# A helical minibinder against an Arthrobacter DUF4259 protein

A tryptophan, with its broad, flat indole ring, sits in one of the helices of our target, a DUF4259 domain-containing protein from Arthrobacter. The sequence shown may be a single domain of that protein.

Target: MSIGRVADLEDAFPTLNITRAWGYLPFENDDAMDWLDTLDSGGAEAVREALSNAGAEYVAAPDGSIAIAAAEITSAAQGNPAVDLRDNAASWVAAHGAEIGPEDVELAVQAVTMVTGEDSELAELWDDAEEPEWRESLSDLSERLREALR

The binder is a 92-residue minibinder with two helices, and the prediction cannot place it reliably on the target at the outset.

Starting design: SEEEEEEIREALAALLEIVEELAENRILPLRERYRARRARIRELRARGPSPEDEAEIARLREEMREIFARLRILYPEHQALYRQIKALARRL

The predicted pose of the binder on its target:
């Protein structure tokens, strides 16, 4: 059975295409995916804005999710994409990735630190769920971002 | 065999019906409600929220956390069904 046959099934039954909207990976949530859909023509400023939203004294879960997505795009723009980077994120990086500089990488590191910190609603939700893979995925992201700064 | 293939097709049809019910009647309506509440919060924040607006924002956030908790259960169930559907389709 080929991937093309699975794709035919997905065309016939579009409700199959709602998978991966929830999970611990950065784009496995509605907040990140909805934000990514708005990113289309926004350029690097939209990424910077999303990263800056994690700078509040307390980070709400939607803002945390969006900041993590923006950090993944930042990492990808520096040549360190996640294995599961979404096609539209990769397209954005191809079109706009050169606009991402070291200041943006530093901002992304700060954002990940804040989202995994003590004043983050998203961290509270995942810690309460006892799913350590979330923190592990963000440790990987932080590593890729710091590598880009070296 | 022809008999084995017919059994697989029957199982596939049953699973597709279940996954459509889960998506259309459970997951997608909750997703719509989540997005509407998120949009309302953004609207209130954009206008410089009054104390009454802040109370509404807090209430909307609590509702979004409740929806998150429900979707956290439903999405993995959907994904598990989809994996079964893919496995059966591959046998045909």
């Amino acid at each position: 059975m080929s991937i093309g046959r699975v794709a035919d099934l997905e065309d016939a039954f579009p409700t199959l295409n709602i998978t991966r909207a929830w999970g611990y990976l950065p784009f496995e949530n509605d907040d990140a995916m909805d934000w990514l859909d708005t990113l289309d023509s926004g350029g690097a400023e939209a990424v910077r804005e999303a990263l800056s939203n994690a700078g509040a004294e307390y980070v709400a879960a939607p803002d945390g999710s969006i900041a993590i997505a923006a950090a993944e795009i930042t990492s990808a723009a520096q040549g360190n994409p996640a294995v599961d980077l979404r096609d539209n994120a990769a397209s954005w990086v191809a079109a706009h990735g050169a606009e991402i500089g070291p200041e943006d990488v530093e901002l992304a590191v700060q954002a990940v630190t804040m989202v995994t910190g003590e004043d983050s609603e998203l961290a509270e939700l995942w810690d309460d769920a006892e799913e350590p893979e979330w923190r592990e995925s963000l440790s990987d992201l932080s590593e890729r971002l710091r590598e880009a700064l070296r | 065999s022809e008999e084995e293939e017919e059994e697989i097709r029957e199982a596939l049809a049953a699973l597709l019906e279940i996954v459509e019910e889960l998506a259309e009647n459970r997951i997608l309506p909750l997703r719509e409600r989540y997005r509407a509440r998120r949009a309302r919060i953004r609207e209130l924040r954009a206008r410089g929220p009054s104390p009454e607006d802040e109370a509404e924002i807090a209430r909307l956030r609590e509702e979004m956390r409740e929806i998150f908790a429900r979707l956290r259960i439903l999405y993995p169930e959907h994904q598990a069904l989809y994996r079964q559907i893919k496995a059966l389709a591959r046998r045909l």

Every structure and outcome here is a computational prediction, and none is a laboratory measurement. Each round mutates the incumbent, the best design so far, and is judged against it. Mutations are always in the binder.

## The binder's helix ends and position 68

Round 1 makes K86V, which is predicted to be tolerated. A long cationic side chain late in helix 2 becomes a short hydrophobic one, but neither version docks convincingly, so there are no contacts to compare. The starting design remains the incumbent.

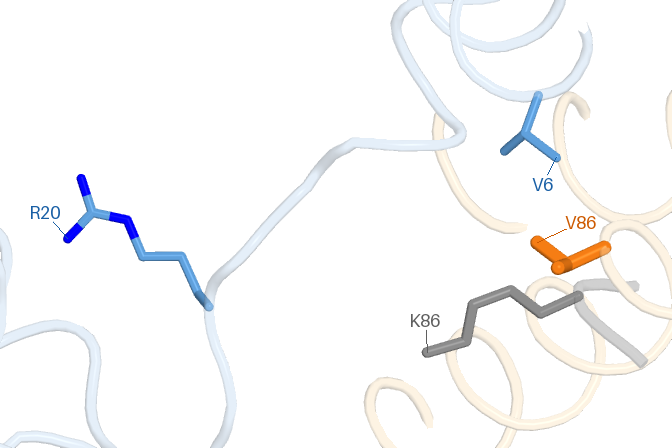
K86V near the target's V6 and R20, with the old side chain gray, the new one orange and target residues blue. The close-ups each come from a single predicted structure, whose polar contacts are dashed; some don't hold up in repeat predictions, and the text doesn't count them.

Round 2 reverses a charge near the end of helix 2 with R90D, and the predicted effect is neutral. The aspartate only grazes the target's V6, a hydrocarbon side chain with little to offer a carboxylate. The mutation is not kept.

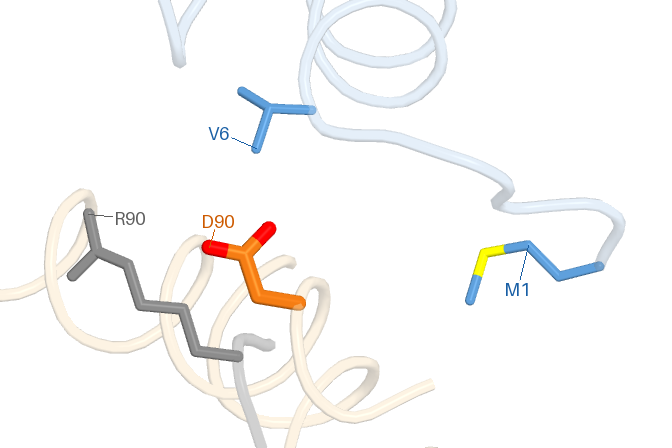
R90D with the target's M1 and V6.

In round 3, F68L comes out level in the prediction. Leucine keeps this helix 2 position hydrophobic while giving up the aromatic ring. The binder's placement is still uncertain, and F68 stays.

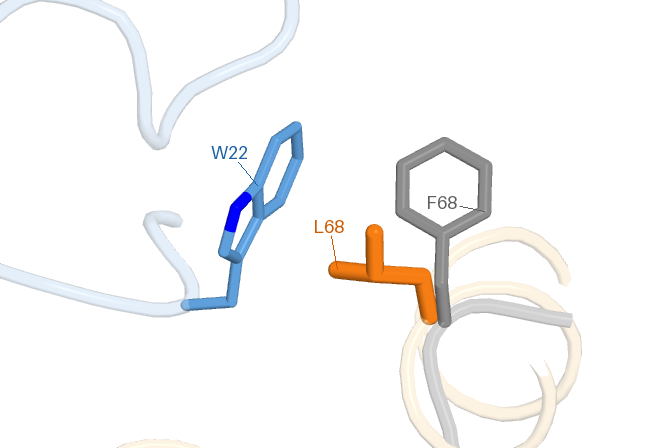
F68L beside the target's W22, with the old binder laid onto the new pose.

Round 4 tries F68A, which underperforms in silico. Since leucine is accepted and alanine is not, the position may need some hydrophobic bulk, although without a reliable pose we cannot say what that bulk rests against.

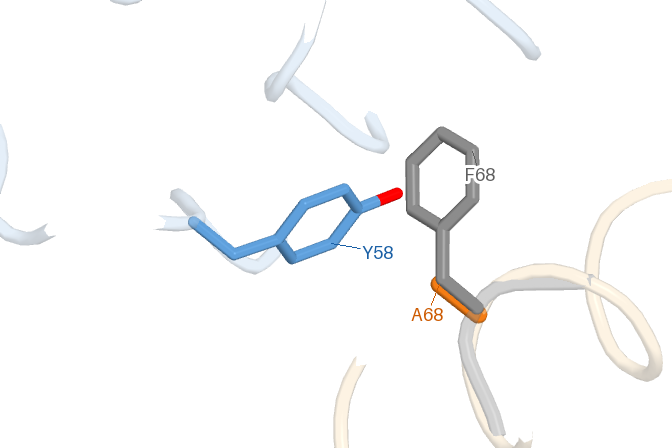
F68A beside the target's Y58, with the old binder laid onto the new pose.

Round 5 brings E5R, and predicted affinity is about the same. This charge reversal near the start of helix 1 leaves the docking unresolved, and the starting design carries on.

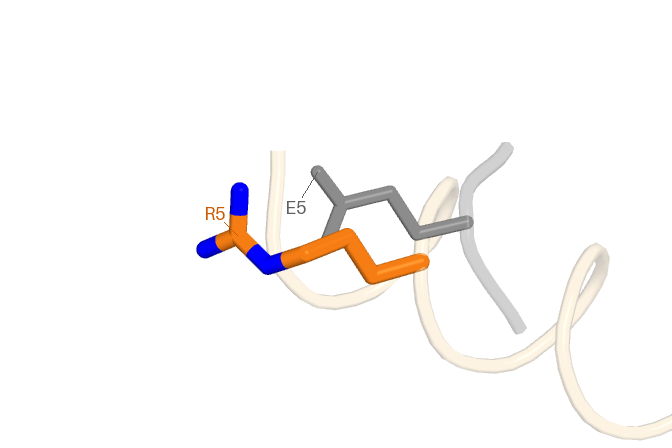
E5R, with no target residue close enough to be drawn.

## Around the target's E131 and W22

Round 6 introduces P76K, and the predicted effect is strongly positive. Where the proline version has no dependable pose, the lysine lies against the target's loop residue E131 and forms a salt bridge with it. Two things may be helping. Lysine complements the acid, and removing proline restores a backbone NH that helix 2 can use for its own hydrogen bonding. This round cannot separate them. The mutant becomes the incumbent.

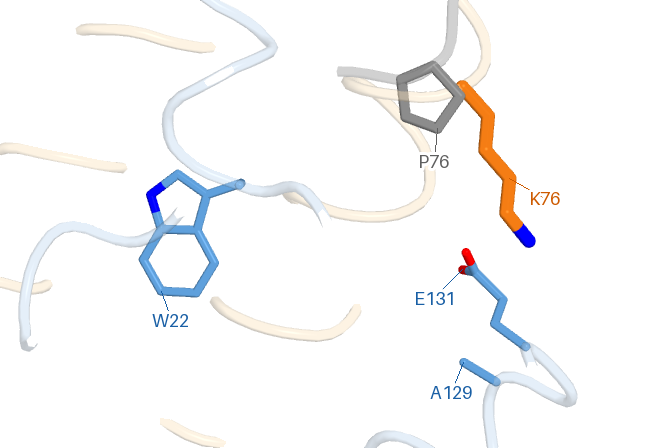
P76K with the target's W22, A129 and E131.

Round 7 changes the neighboring residue with Y75K, which is predicted to be severely damaging. The tyrosine rests on the target's T19 and W22. Lysine still touches both, and even adds contact with the target's G23, a hydrogen bond to the W22 backbone and a salt bridge with E28. Meanwhile, the binder's K76 stops packing on target E131 and its Q79 stops packing on target T19. A flexible, charged chain is probably a poor substitute for a ring on this surface, even with new polar partners. Y75 stays.

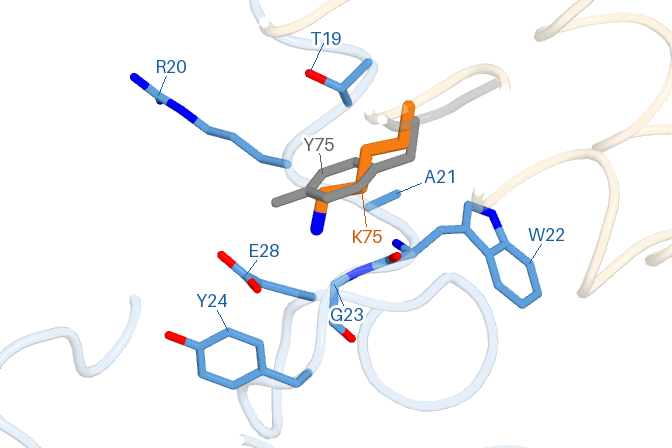
Y75K among the target's T19, W22, G23 and E28.

In round 8, Y34W comes out ahead in the prediction. The helix 1 tyrosine packs against the target's W22 and D31 and hydrogen-bonds to D31. Tryptophan preserves all of this and also reaches the target's A61 and P62. Its larger ring appears to cover more nonpolar surface while still supplying a hydrogen-bond donor, and it is carried forward.

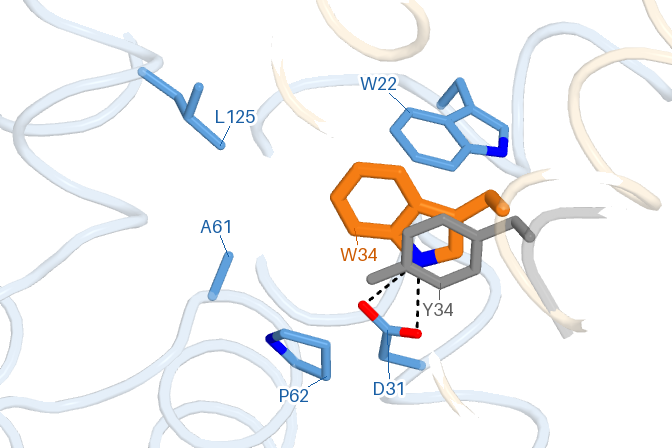
Y34W with the target's W22, D31, A61 and P62.

Round 9 combines E20K and L71S, and predicted affinity is higher. Neither residue changes partners: position 20 in helix 1 skims the target's T15, and position 71 in helix 2 touches its W22. The differences lie around them. The binder's I27 and L30 now pack on target W22 while its W34 and F68 cease to, and its V19 shifts from target L16 to T15. The smaller serine may let helix 1 settle against the indole, but this round alone cannot credit either mutation. Both enter the incumbent.

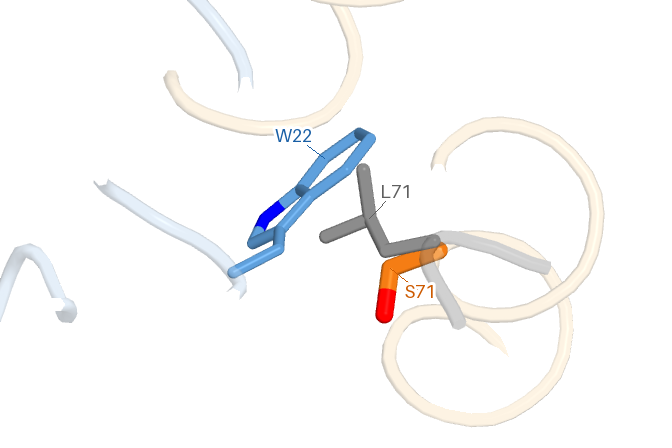
L71S beside the target's W22.

## Helix 1 and the target's D30, D31 and D34

Round 10 tests R31N, which falls far behind in the prediction. The binder's arginine hydrogen-bonds to the backbone of target I18, lies against A21 and W22, and forms a salt bridge with D30. Asparagine keeps the A21 contact and finds the T19 backbone instead, but loses W22 and the salt bridge. The binder's A23 and I27 also lose their packing on target I18 and W22, respectively. The position seems to need arginine's combination of reach and charge, so R31 stays.

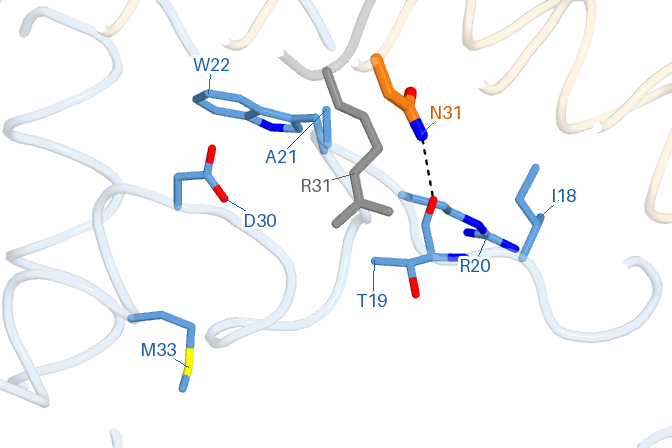
R31N with the target's I18, T19, A21, W22 and D30.

With R42L in round 11, the predicted effect is strongly negative. The arginine merely brushes the target's I66, and leucine makes no lasting contact. Elsewhere, the salt bridge from binder R31 to target D30 and the hydrogen bond from binder W34 to target D31 disappear, although some new packing forms. The interface seems to shift, and the faint contact at position 42 does not explain why. The incumbent is unchanged.

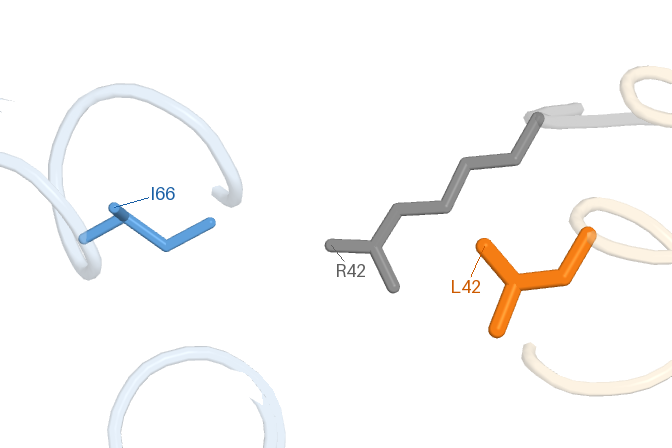
R42L beside the target's I66.

Round 12 makes R35Y, and predicted affinity is much lower. The arginine packs on the target's D30 and forms salt bridges with both D30 and D34, whereas the tyrosine variant no longer has a trustworthy pose. A neutral ring presumably cannot compensate these clustered negative charges, and R35 is retained.

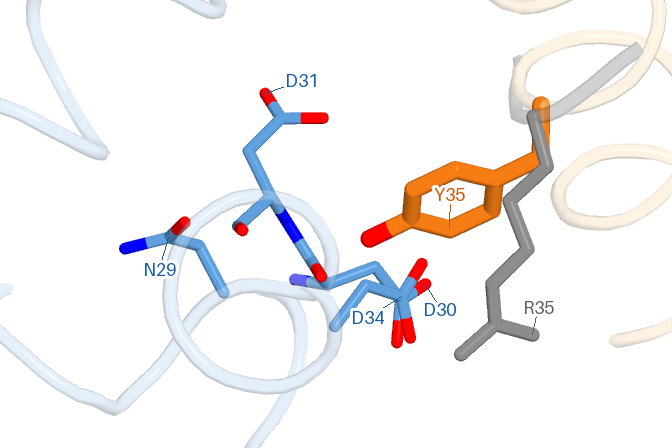
R35Y with the target's D30, D31 and D34, the variant laid onto the earlier design's pose.

## The central helices and their flanks

In round 13, V19T is predicted to be tolerated. The helix 1 valine packs on the target's T15, while threonine makes only glancing contact with its L16. The two side chains have a similar branched shape, and this particular contact seems to matter little. With nothing gained, V19 stays.

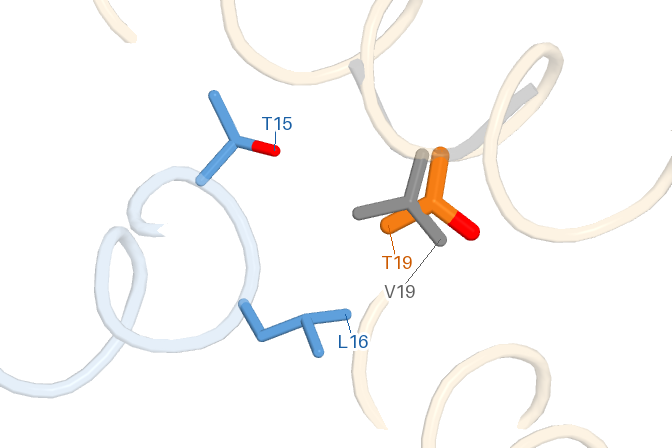
V19T with the target's T15 and L16.

Round 14 pairs L28V with R72N and underperforms badly in silico. In the incumbent, L28 of helix 1 rests on the target's I18. R72 of helix 2 hydrogen-bonds to the backbone of target W22, packs on W126 and forms a salt bridge with E131. With both side chains shortened, the binder cannot be placed with confidence. Lost hydrophobic reach, lost charge or both could be responsible, and neither mutation is kept.

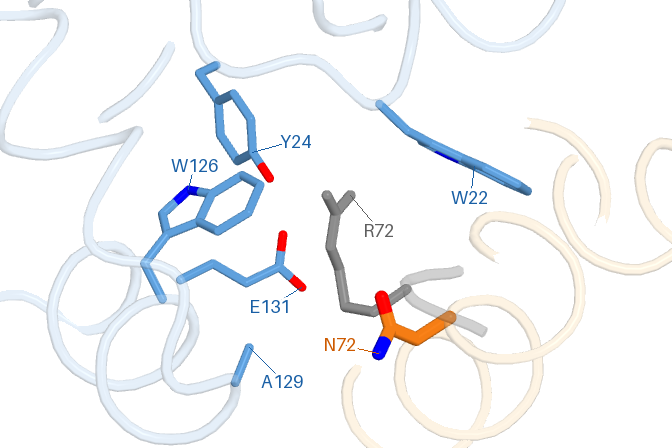
R72N with the target's W22, W126 and E131, the variant laid onto the earlier design's pose.

Round 15 tries R42G, which comes out about even in the prediction. Like leucine, glycine gives up the light touch on the target's I66 and has no stable target contact. The arginine itself therefore looks dispensable, and the leucine penalty probably reflects something about leucine that the contacts do not reveal. The incumbent keeps R42.

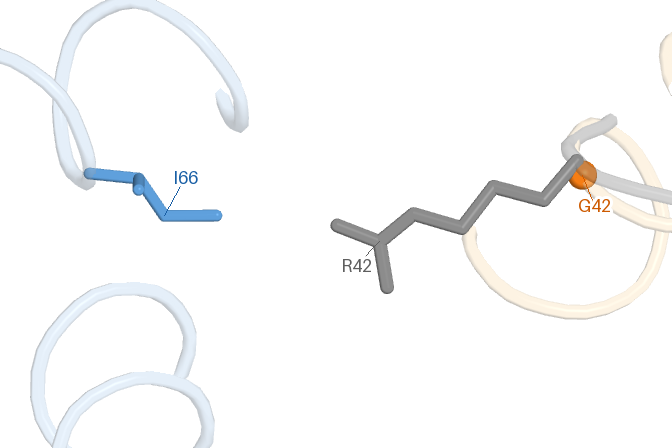
R42G beside the target's I66.

Round 16 applies the reversions W34Y and S71L, and together they are predicted to be highly damaging. Tyrosine keeps its packing and hydrogen bond with the target's D31 and touches W22, but no longer reaches A61 or P62. Leucine contacts target W22, as serine does. The binder's F68 and K76 regain packing on target W22 and E131, but its I27 and L30 leave W22 and its R31 leaves target A21. The binder's K20 is still present, so it is not enough to hold the round 9 arrangement. The blame cannot be divided between the reversions, and both are discarded.

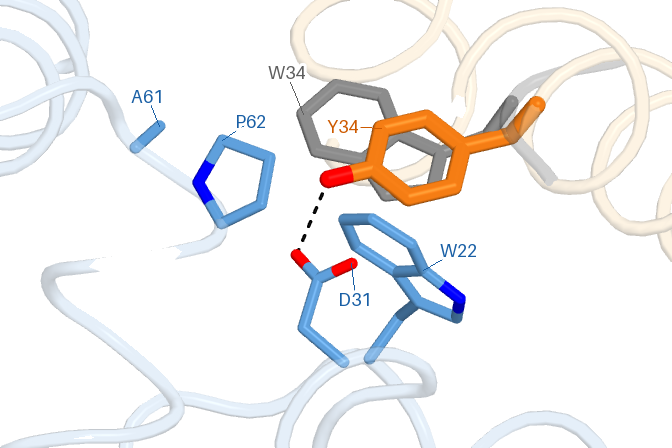
W34Y with the target's W22, D31, A61 and P62.

In round 17, S71H alone gives a much lower predicted affinity. Histidine still touches the target's W22, and the binder's W34 returns to that ring, but I27 and L30 again come off it. With either leucine or histidine at position 71, these helix 1 contacts are missing, which suggests that a bulky residue there crowds them out. S71 stays.

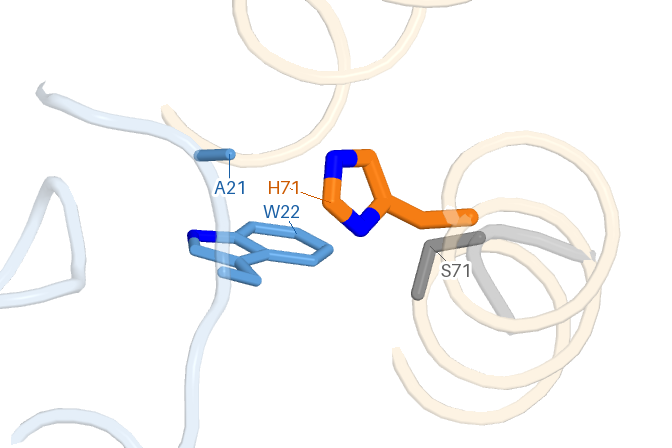
S71H with the target's A21 and W22.

Round 18 makes R65M, which comes out far behind in the prediction. The helix 2 arginine lies along the target's E121 and L125 and forms salt bridges with E121 and E124. Methionine offers a long nonpolar chain but no charge, and the variant has no reliable pose. Charge pairing is probably what this position chiefly contributes, and R65 is retained.

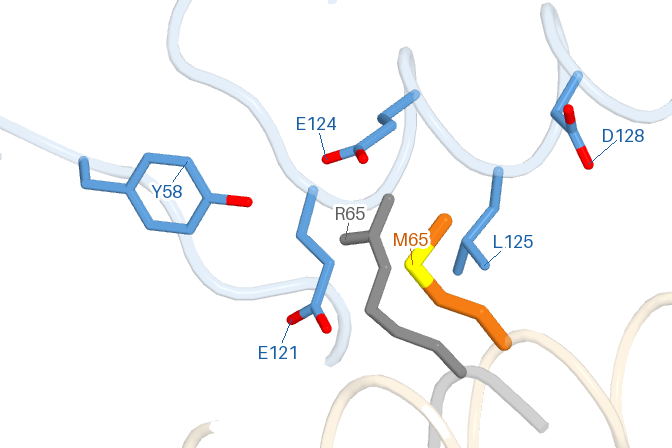
R65M with the target's E121, E124 and L125.

## The interface as a whole

The best design is the one from round 9, carrying E20K, Y34W, L71S and P76K. It far outperforms the starting design in silico, and its interface is predicted with confidence.

Final design: SEEEEEEIREALAALLEIVKELAENRILPLRERWRARRARIRELRARGPSPEDEAEIARLREEMREIFARSRILYKEHQALYRQIKALARRL

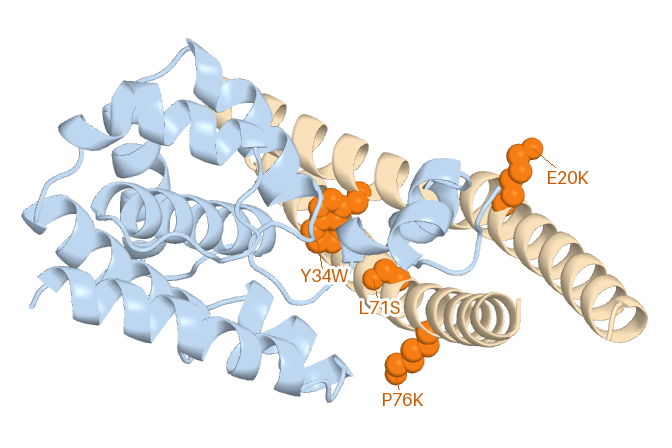
The final complex, with the target pale blue, the binder pale orange and side chains that differ from the start as orange spheres.

The predictions favor a binder that surrounds the target's W22 from both helices. The binder's I27, L30 and L74 supply aliphatic surface, Y75 supplies a ring, and position 71 does best with a small side chain. Nearby, tryptophan at binder position 34 is favored over tyrosine, hydrogen-bonding to target D31 while covering A61 and P62.

Around this core, the predictions favor long, positively charged side chains facing the target's acids. The binder's R31 and R35 meet target D30, with R35 also reaching D34. Binder R65 meets target E121 and E124, and R72 and K76 meet target E131. Other modelled contacts are never tested by mutation, including binder R38 with target D31 and D34, R61 with target E121, H78 and Q79 with target T19, and Y82 with target E10.

The predictions argue against neutral replacements for the binder's R31, R35 and R65, and against shortening L28 and R72 together. They also disfavor proline at 76, lysine at 75, bulk at 71, leucine at 42 and, on weaker structural evidence, alanine at 68. A new salt bridge is not expected to pay for itself if it costs the aromatic packing on the target's W22.